The starting design was an 86-residue minibinder that laid its four strands against a barstar (barnase inhibitor) domain-containing protein from Microbacterium. Every structure and binding outcome here was computed, not measured.

The target: MSERQRRIWKSGVGGSRSRSGGVTSLAEPVHEGAGTAFVTLAGQRKEVAKARWNWNTELGLAVRVVRGRKMRVLAGVFNEFAAALQFPTYFGENKAAFDECIREADEFSRDAGLVVLLTEPDQILADEPVESLSWLIWTLEAAAVEWGMPIALGEWWDRPALPFHVVLAGDDPTIADSTSRWEAAGLSRPGTVDATGEISSL

The starting binder: MEELRKKLKAALAKKEGKIFVSLKENEEGEIALFVRRFKDGKLTIYYFAIVGGEPSFVAVNDSSEEAEKKAKEILEILKEILKELQ

Predicted structure:
């Protein structure tokens, strides 16, 4: 067989790994079993805007905003993410199509990684059964782990491991309400992030 | 490319688990085709190339004998679909 057909077994593990709670920076890829891709940012609108500016300019991260008020039901989630993340025009607007599209990192191949900045997180899927939020949490966590797996096959589609994080942003009451509801839906207790992109566990 | 993706996904979805299919094409018309399979809490990704209309298996992220057999099965289904689309 040719070199192109050689099998390559790749675990998601490089040579080192983060300790419990996962990564310490938005610039670090998420690993299987390393915790959640989700973190919180408590701040007013101006403070959140500064943080997203810094993450983009200092860390090279793509920062894409999705607005909780637009995502109270599943259809809103599909539409908001499709617009923010540039899903293909044939996107079928269902859970399976969403799962396929969210795992694709091609649009971000020139970025150091992705931050999905989720504003008004208390409103997302608030008009849906809790199972819908559980599905979203699992889906985004699984996508983050897949982005953290490098592709190194010697092919034109190769890419490095890429960070993928979801930042729940809002003022303190909003974060508290969201954290309670999201944890009830199955989210592991998220850490906090600051304007430099540093993640602190609680 | 969309018709190939849909046909392959439909053919594989009846077998087991969650199946996701995606394709990329470069400027030279070469196609990368990825099959993602979720089973028993494990993600397996099968990588295929289609060059000059000829599909080949490139890699899988699982070194098990089961994964190798599945890759060969998928490749045969992919070949049949490509013949139908000719």

The binder's K9, K18, K24 and R36 formed salt bridges with the target's acidic D99, E100, E104, D106 and E146. Its A32, F34, Y47 and V58 met a target loop bearing L153, W156 and W157. From here on, residues are the binder's unless assigned to the target.

## Round 1: V58Y+S63L

The call for V58Y+S63L was that predicted binding fell sharply. On the fourth strand, tyrosine kept valine's contacts with target E155 and W157, hydrogen-bonded to that glutamate, and reached target R4, R7 and L153. Loop residue L63 newly met target I8 and K10. These added contacts did not explain the loss.

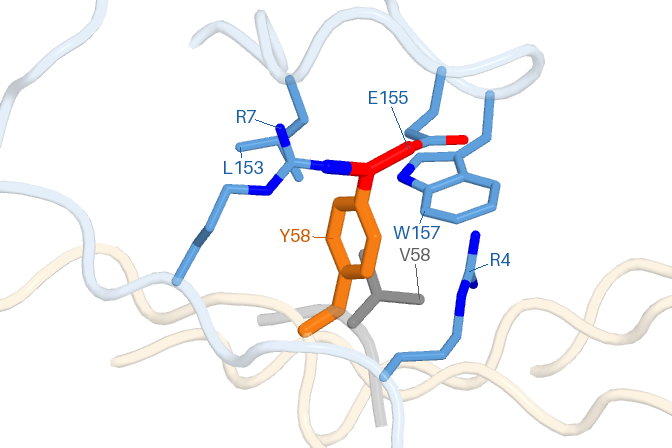
V58Y near target R7, E155 and W157, with the old side chain gray, the new orange and target residues blue. Here and below, any dashes link polar atoms that lie close in one sampled model; the text counts only contacts that most of the models share.

## Round 2: N26M+R36K

Modelled affinity following N26M+R36K turned out far lower, and the variant could not be placed reliably. N26 had rested on target W156, while R36 had bridged to target E146. Lysine keeps the charge but lacks arginine's broad hydrogen-bonding tip, though either mutation could have been responsible.

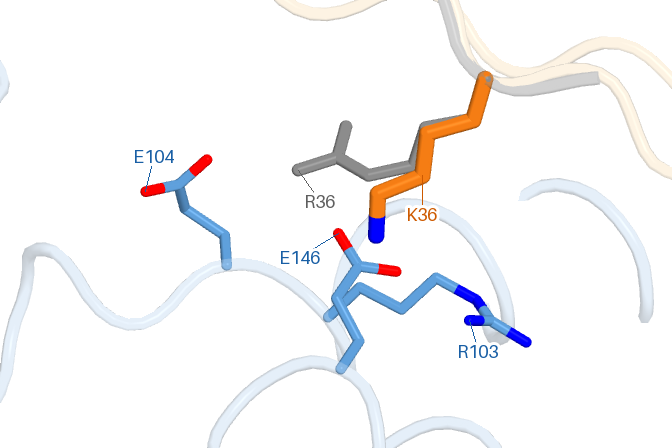
R36K, overlaid on the earlier pose, near target R103, E104 and E146.

## Round 3: E2F+K24D

For E2F+K24D, the computed change in binding was a large decrease, with no dependable pose. E2 had only grazed target Y90, but K24, on the first strand, had paired with target E104 and D106. Aspartate there probably turned attraction into repulsion.

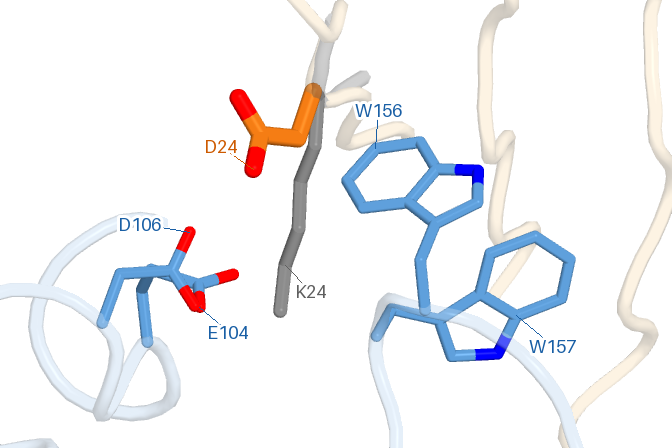
K24D, overlaid on the earlier pose, near target E104, D106 and W156.

## Round 4: E30K+N61L

Variant E30K+N61L had higher predicted affinity than the start and became the working design. Two glancing contacts firmed up: K30, on the second strand, lay against target W156, and loop residue L61 against target M149. Leucine suits a greasy methionine, and lysine can lie along an aromatic ring, so either may have helped.

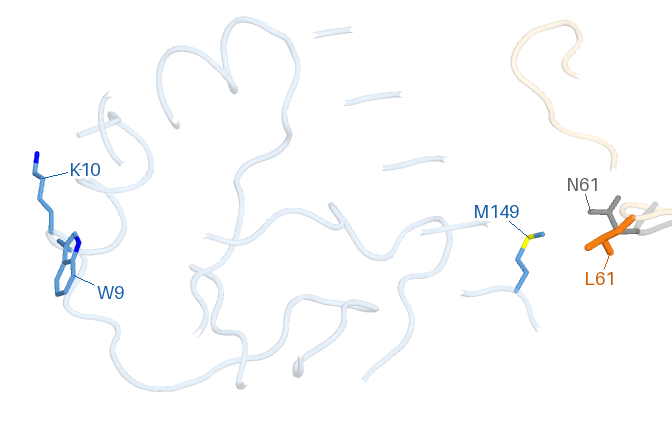
N61L near target W9, K10 and M149.

## Round 5: A32E

Under A32E, binding was expected to be strongly disfavoured, and no convincing pose emerged. Alanine, on the second strand, had nestled against target W156 and W157, where a longer, charged side chain probably fitted poorly.

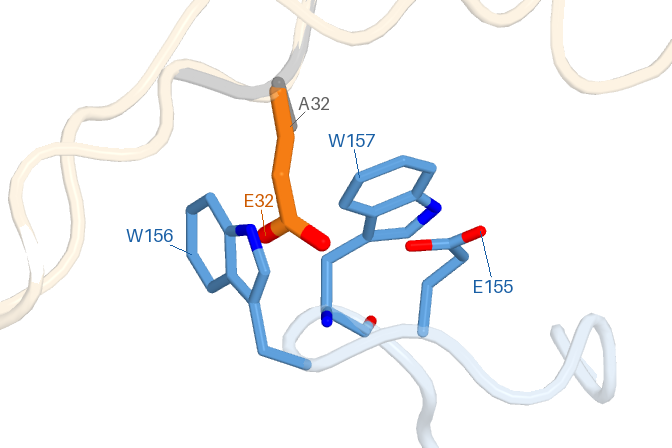
A32E, overlaid on the earlier pose, near target E155, W156 and W157.

## Round 6: A32I

For A32I, the prediction was binding far below the working design's. Isoleucine still touched both target tryptophans, but the binder shifted. V58 and V60 gained backbone hydrogen bonds to target R7, while Y47, V58 and A49 lost contact with target L153, E155 and W157, respectively. Even nonpolar bulk apparently disturbed the fit.

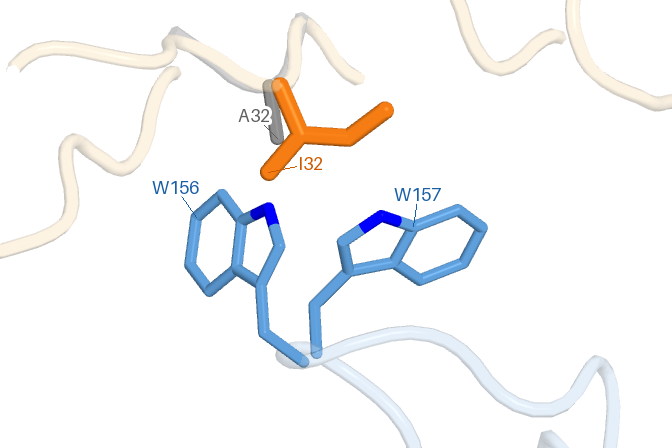
A32I near target W156 and W157, with the old binder overlaid on the new pose.

## Round 7: A32K+Y47W

Computed affinity after A32K+Y47W came out much lower, and the binder's placement was uncertain. Y47, on the third strand, had leaned on target I151 and L153. Tryptophan might have crowded them, but enlarging A32 could have been enough.

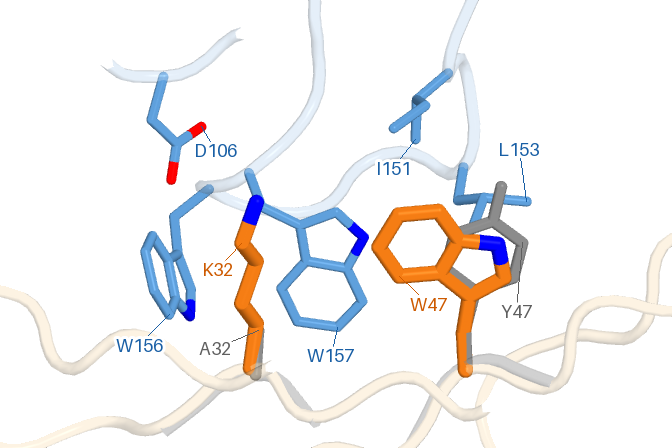
A32K+Y47W, overlaid on the earlier pose, near target I151, L153, W156 and W157.

## Round 8: I45A+L61N

I45A+L61N brought a large decrease in predicted binding. Shortening I45 on the third strand removed its contact with target E146. The restored N61 still met target M149, though with a more polar surface. The two effects could not be separated.

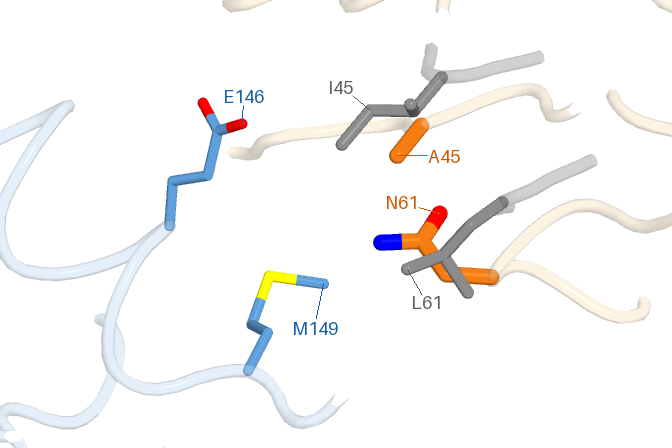
I45A+L61N near target E146 and M149.

## Round 9: E2R+S22D

Against the working design, E2R+S22D showed lower modelled affinity. In the first helix, arginine only brushed target Y90, where glutamate had by now settled. On the first strand, D22 put a negative charge beside target E104, which serine had scarcely touched, suggesting repulsion.

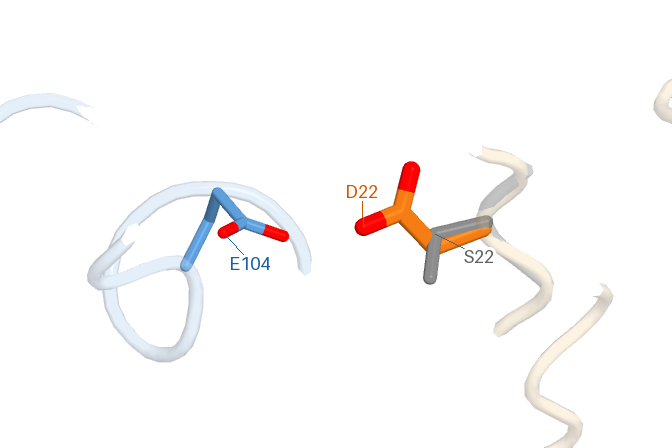
S22D near target E104, with the old binder overlaid on the new pose.

## Round 10: A32V+L61Y

With A32V+L61Y, the interaction was predicted to be disfavoured. Y61 kept target M149 and added target W9, whose backbone bonded to that of D62. V32 still met target W156 and W157, but the pose shifted and A49 lost the latter. The resemblance to A32I suggested crowding.

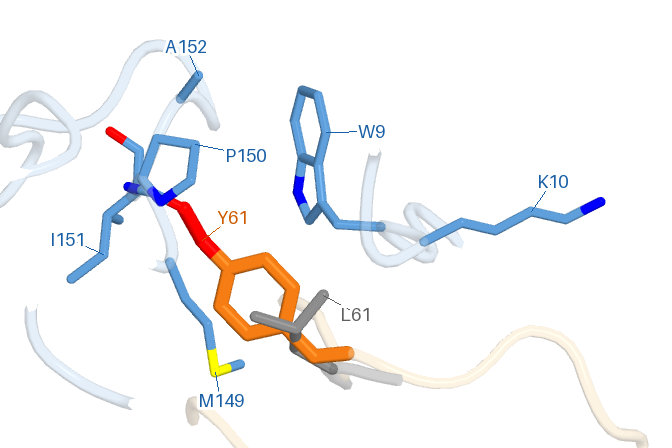
L61Y near target W9 and M149, with the old binder overlaid on the new pose.

## Round 11: F20R+L61M

The call for F20R+L61M was that predicted binding rose, and both mutations entered the working design. On the first strand, R20 kept phenylalanine's contacts with target A96 and E100 and formed a salt bridge to target D99, as K18 lost its own. Flexible M61 spanned target W9 and M149. Elsewhere, E68 paired with target R6, and R36 sat near the similarly charged target R103. Neither mutation could be credited alone.

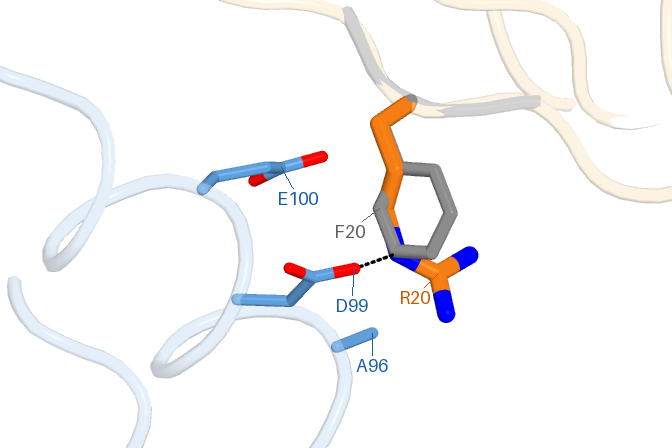
F20R near target A96, D99 and E100, with the old binder overlaid on the new pose.

## Round 12: N26D+S63W

Expected affinity following N26D+S63W turned out far lower. D26 stayed on target W156, and W63 reached target W9 where serine had only skimmed target R6. However, R20 lost target A96 and A49 lost target W157. Added negative charge or loop bulk may have unsettled the interface.

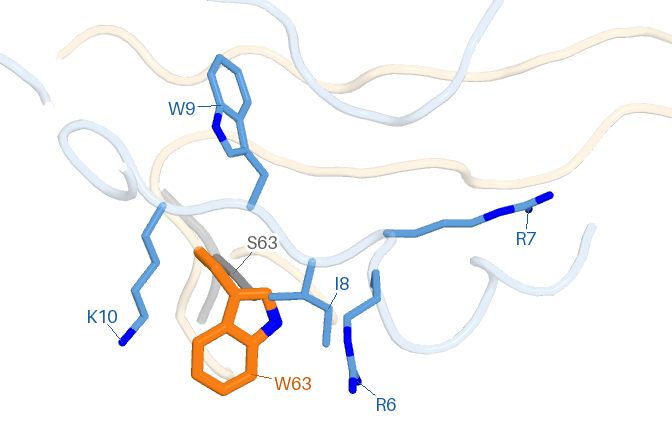
S63W near target R6, I8, W9 and K10.

## Round 13: R36D+F38N

The modelled change for R36D+F38N was a steep decrease in binding, without a trustworthy pose. These second-strand residues had covered target R103, W138 and E146. Reversing the charge facing that glutamate while removing an aromatic ring probably cost both attraction and packing.

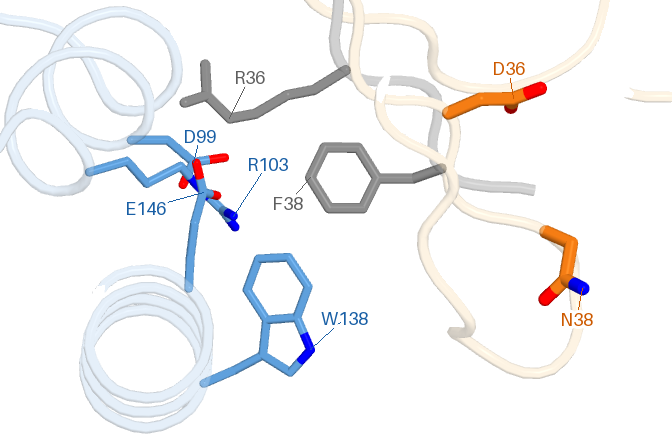
R36D+F38N, overlaid on the earlier pose, near target R103, W138 and E146.

## Round 14: E25Y+F34M

Variant E25Y+F34M fell below the working design in predicted affinity. Position 25 hardly met target W156 before or after. On the second strand, F34 had pressed against target W157, whereas methionine merely grazed target E104, suggesting that the ring mattered. F38 also lost target W138, and E68 its bridge to target R6.

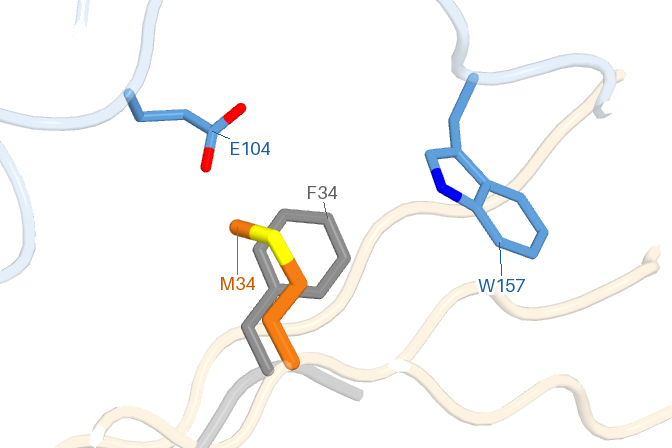
F34M near target E104 and W157.

## Round 15: R20M

Under R20M, binding was computed to be favoured, and this became the working design. Methionine lay across target D99, E100 and R103, and K18 regained its bridge to that aspartate, although F38 lost target W138. The patch seemingly preferred flexible packing from position 20, with K18 supplying the charge.

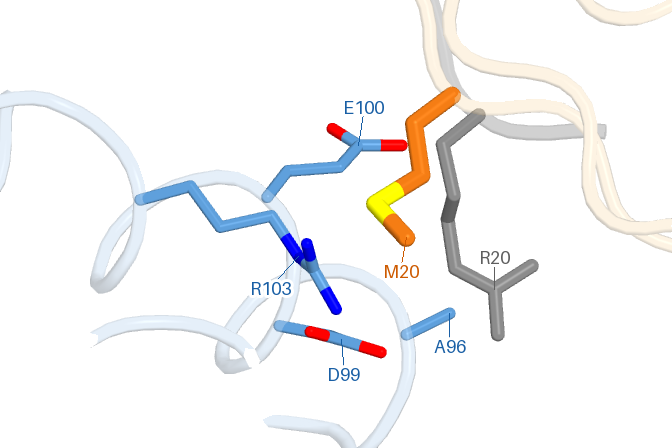
R20M near target D99, E100 and R103.

## Round 16: M20F+I45A

For M20F+I45A, predicted binding went sharply down. Phenylalanine kept target D99 and E100 but lost target R103, and alanine gave up a faint touch on target E146. F38 and Y47 gained target W138 and I151, respectively, while A49 lost target W157. I45A had now appeared in two large losses, but never alone.

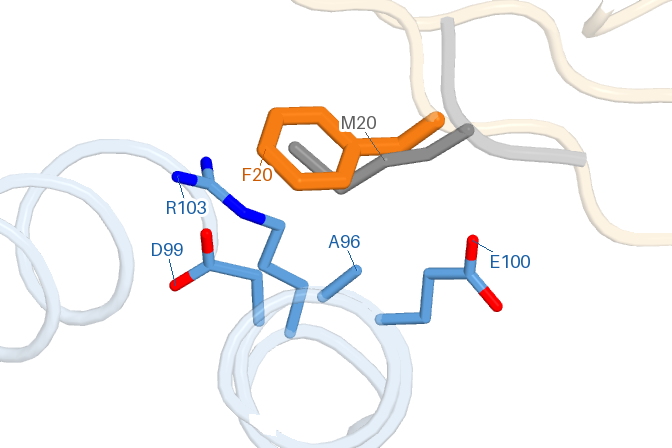
M20F near target D99, E100 and R103.

## What the predictions favoured

The best design came from round 15. It carried F20M+E30K+N61M relative to the start, with far better predicted binding and a confidently modelled interface.

Its sequence: MEELRKKLKAALAKKEGKIMVSLKENEEGKIALFVRRFKDGKLTIYYFAIVGGEPSFVAVMDSSEEAEKKAKEILEILKEILKELQ

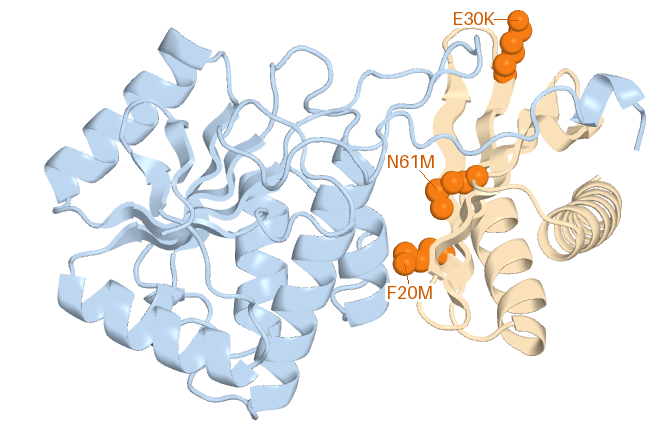
The final complex, with the target pale blue, the binder pale orange and the side chains of F20M+E30K+N61M as orange spheres.

The predictions favoured positive residues facing the target's acids: R5 and K9 at target E100, K18 at target D99, K24 at target E104 and D106, and R36 at target E146. They preferred methionine to arginine at 20, and a small alanine at 32 against target W156 and W157. Paired mutations suggested, less firmly, keeping aromatic F34 and F38, K30, I45, and leucine or methionine at 61 against target M149.

They disfavoured anything larger tried at 32, and the variants placing aspartate at 22, 24, 26 or 36. Extra contacts with the target's N-terminal stretch, as made by bulky residues at 58 and 63, were no guarantee of better predicted binding.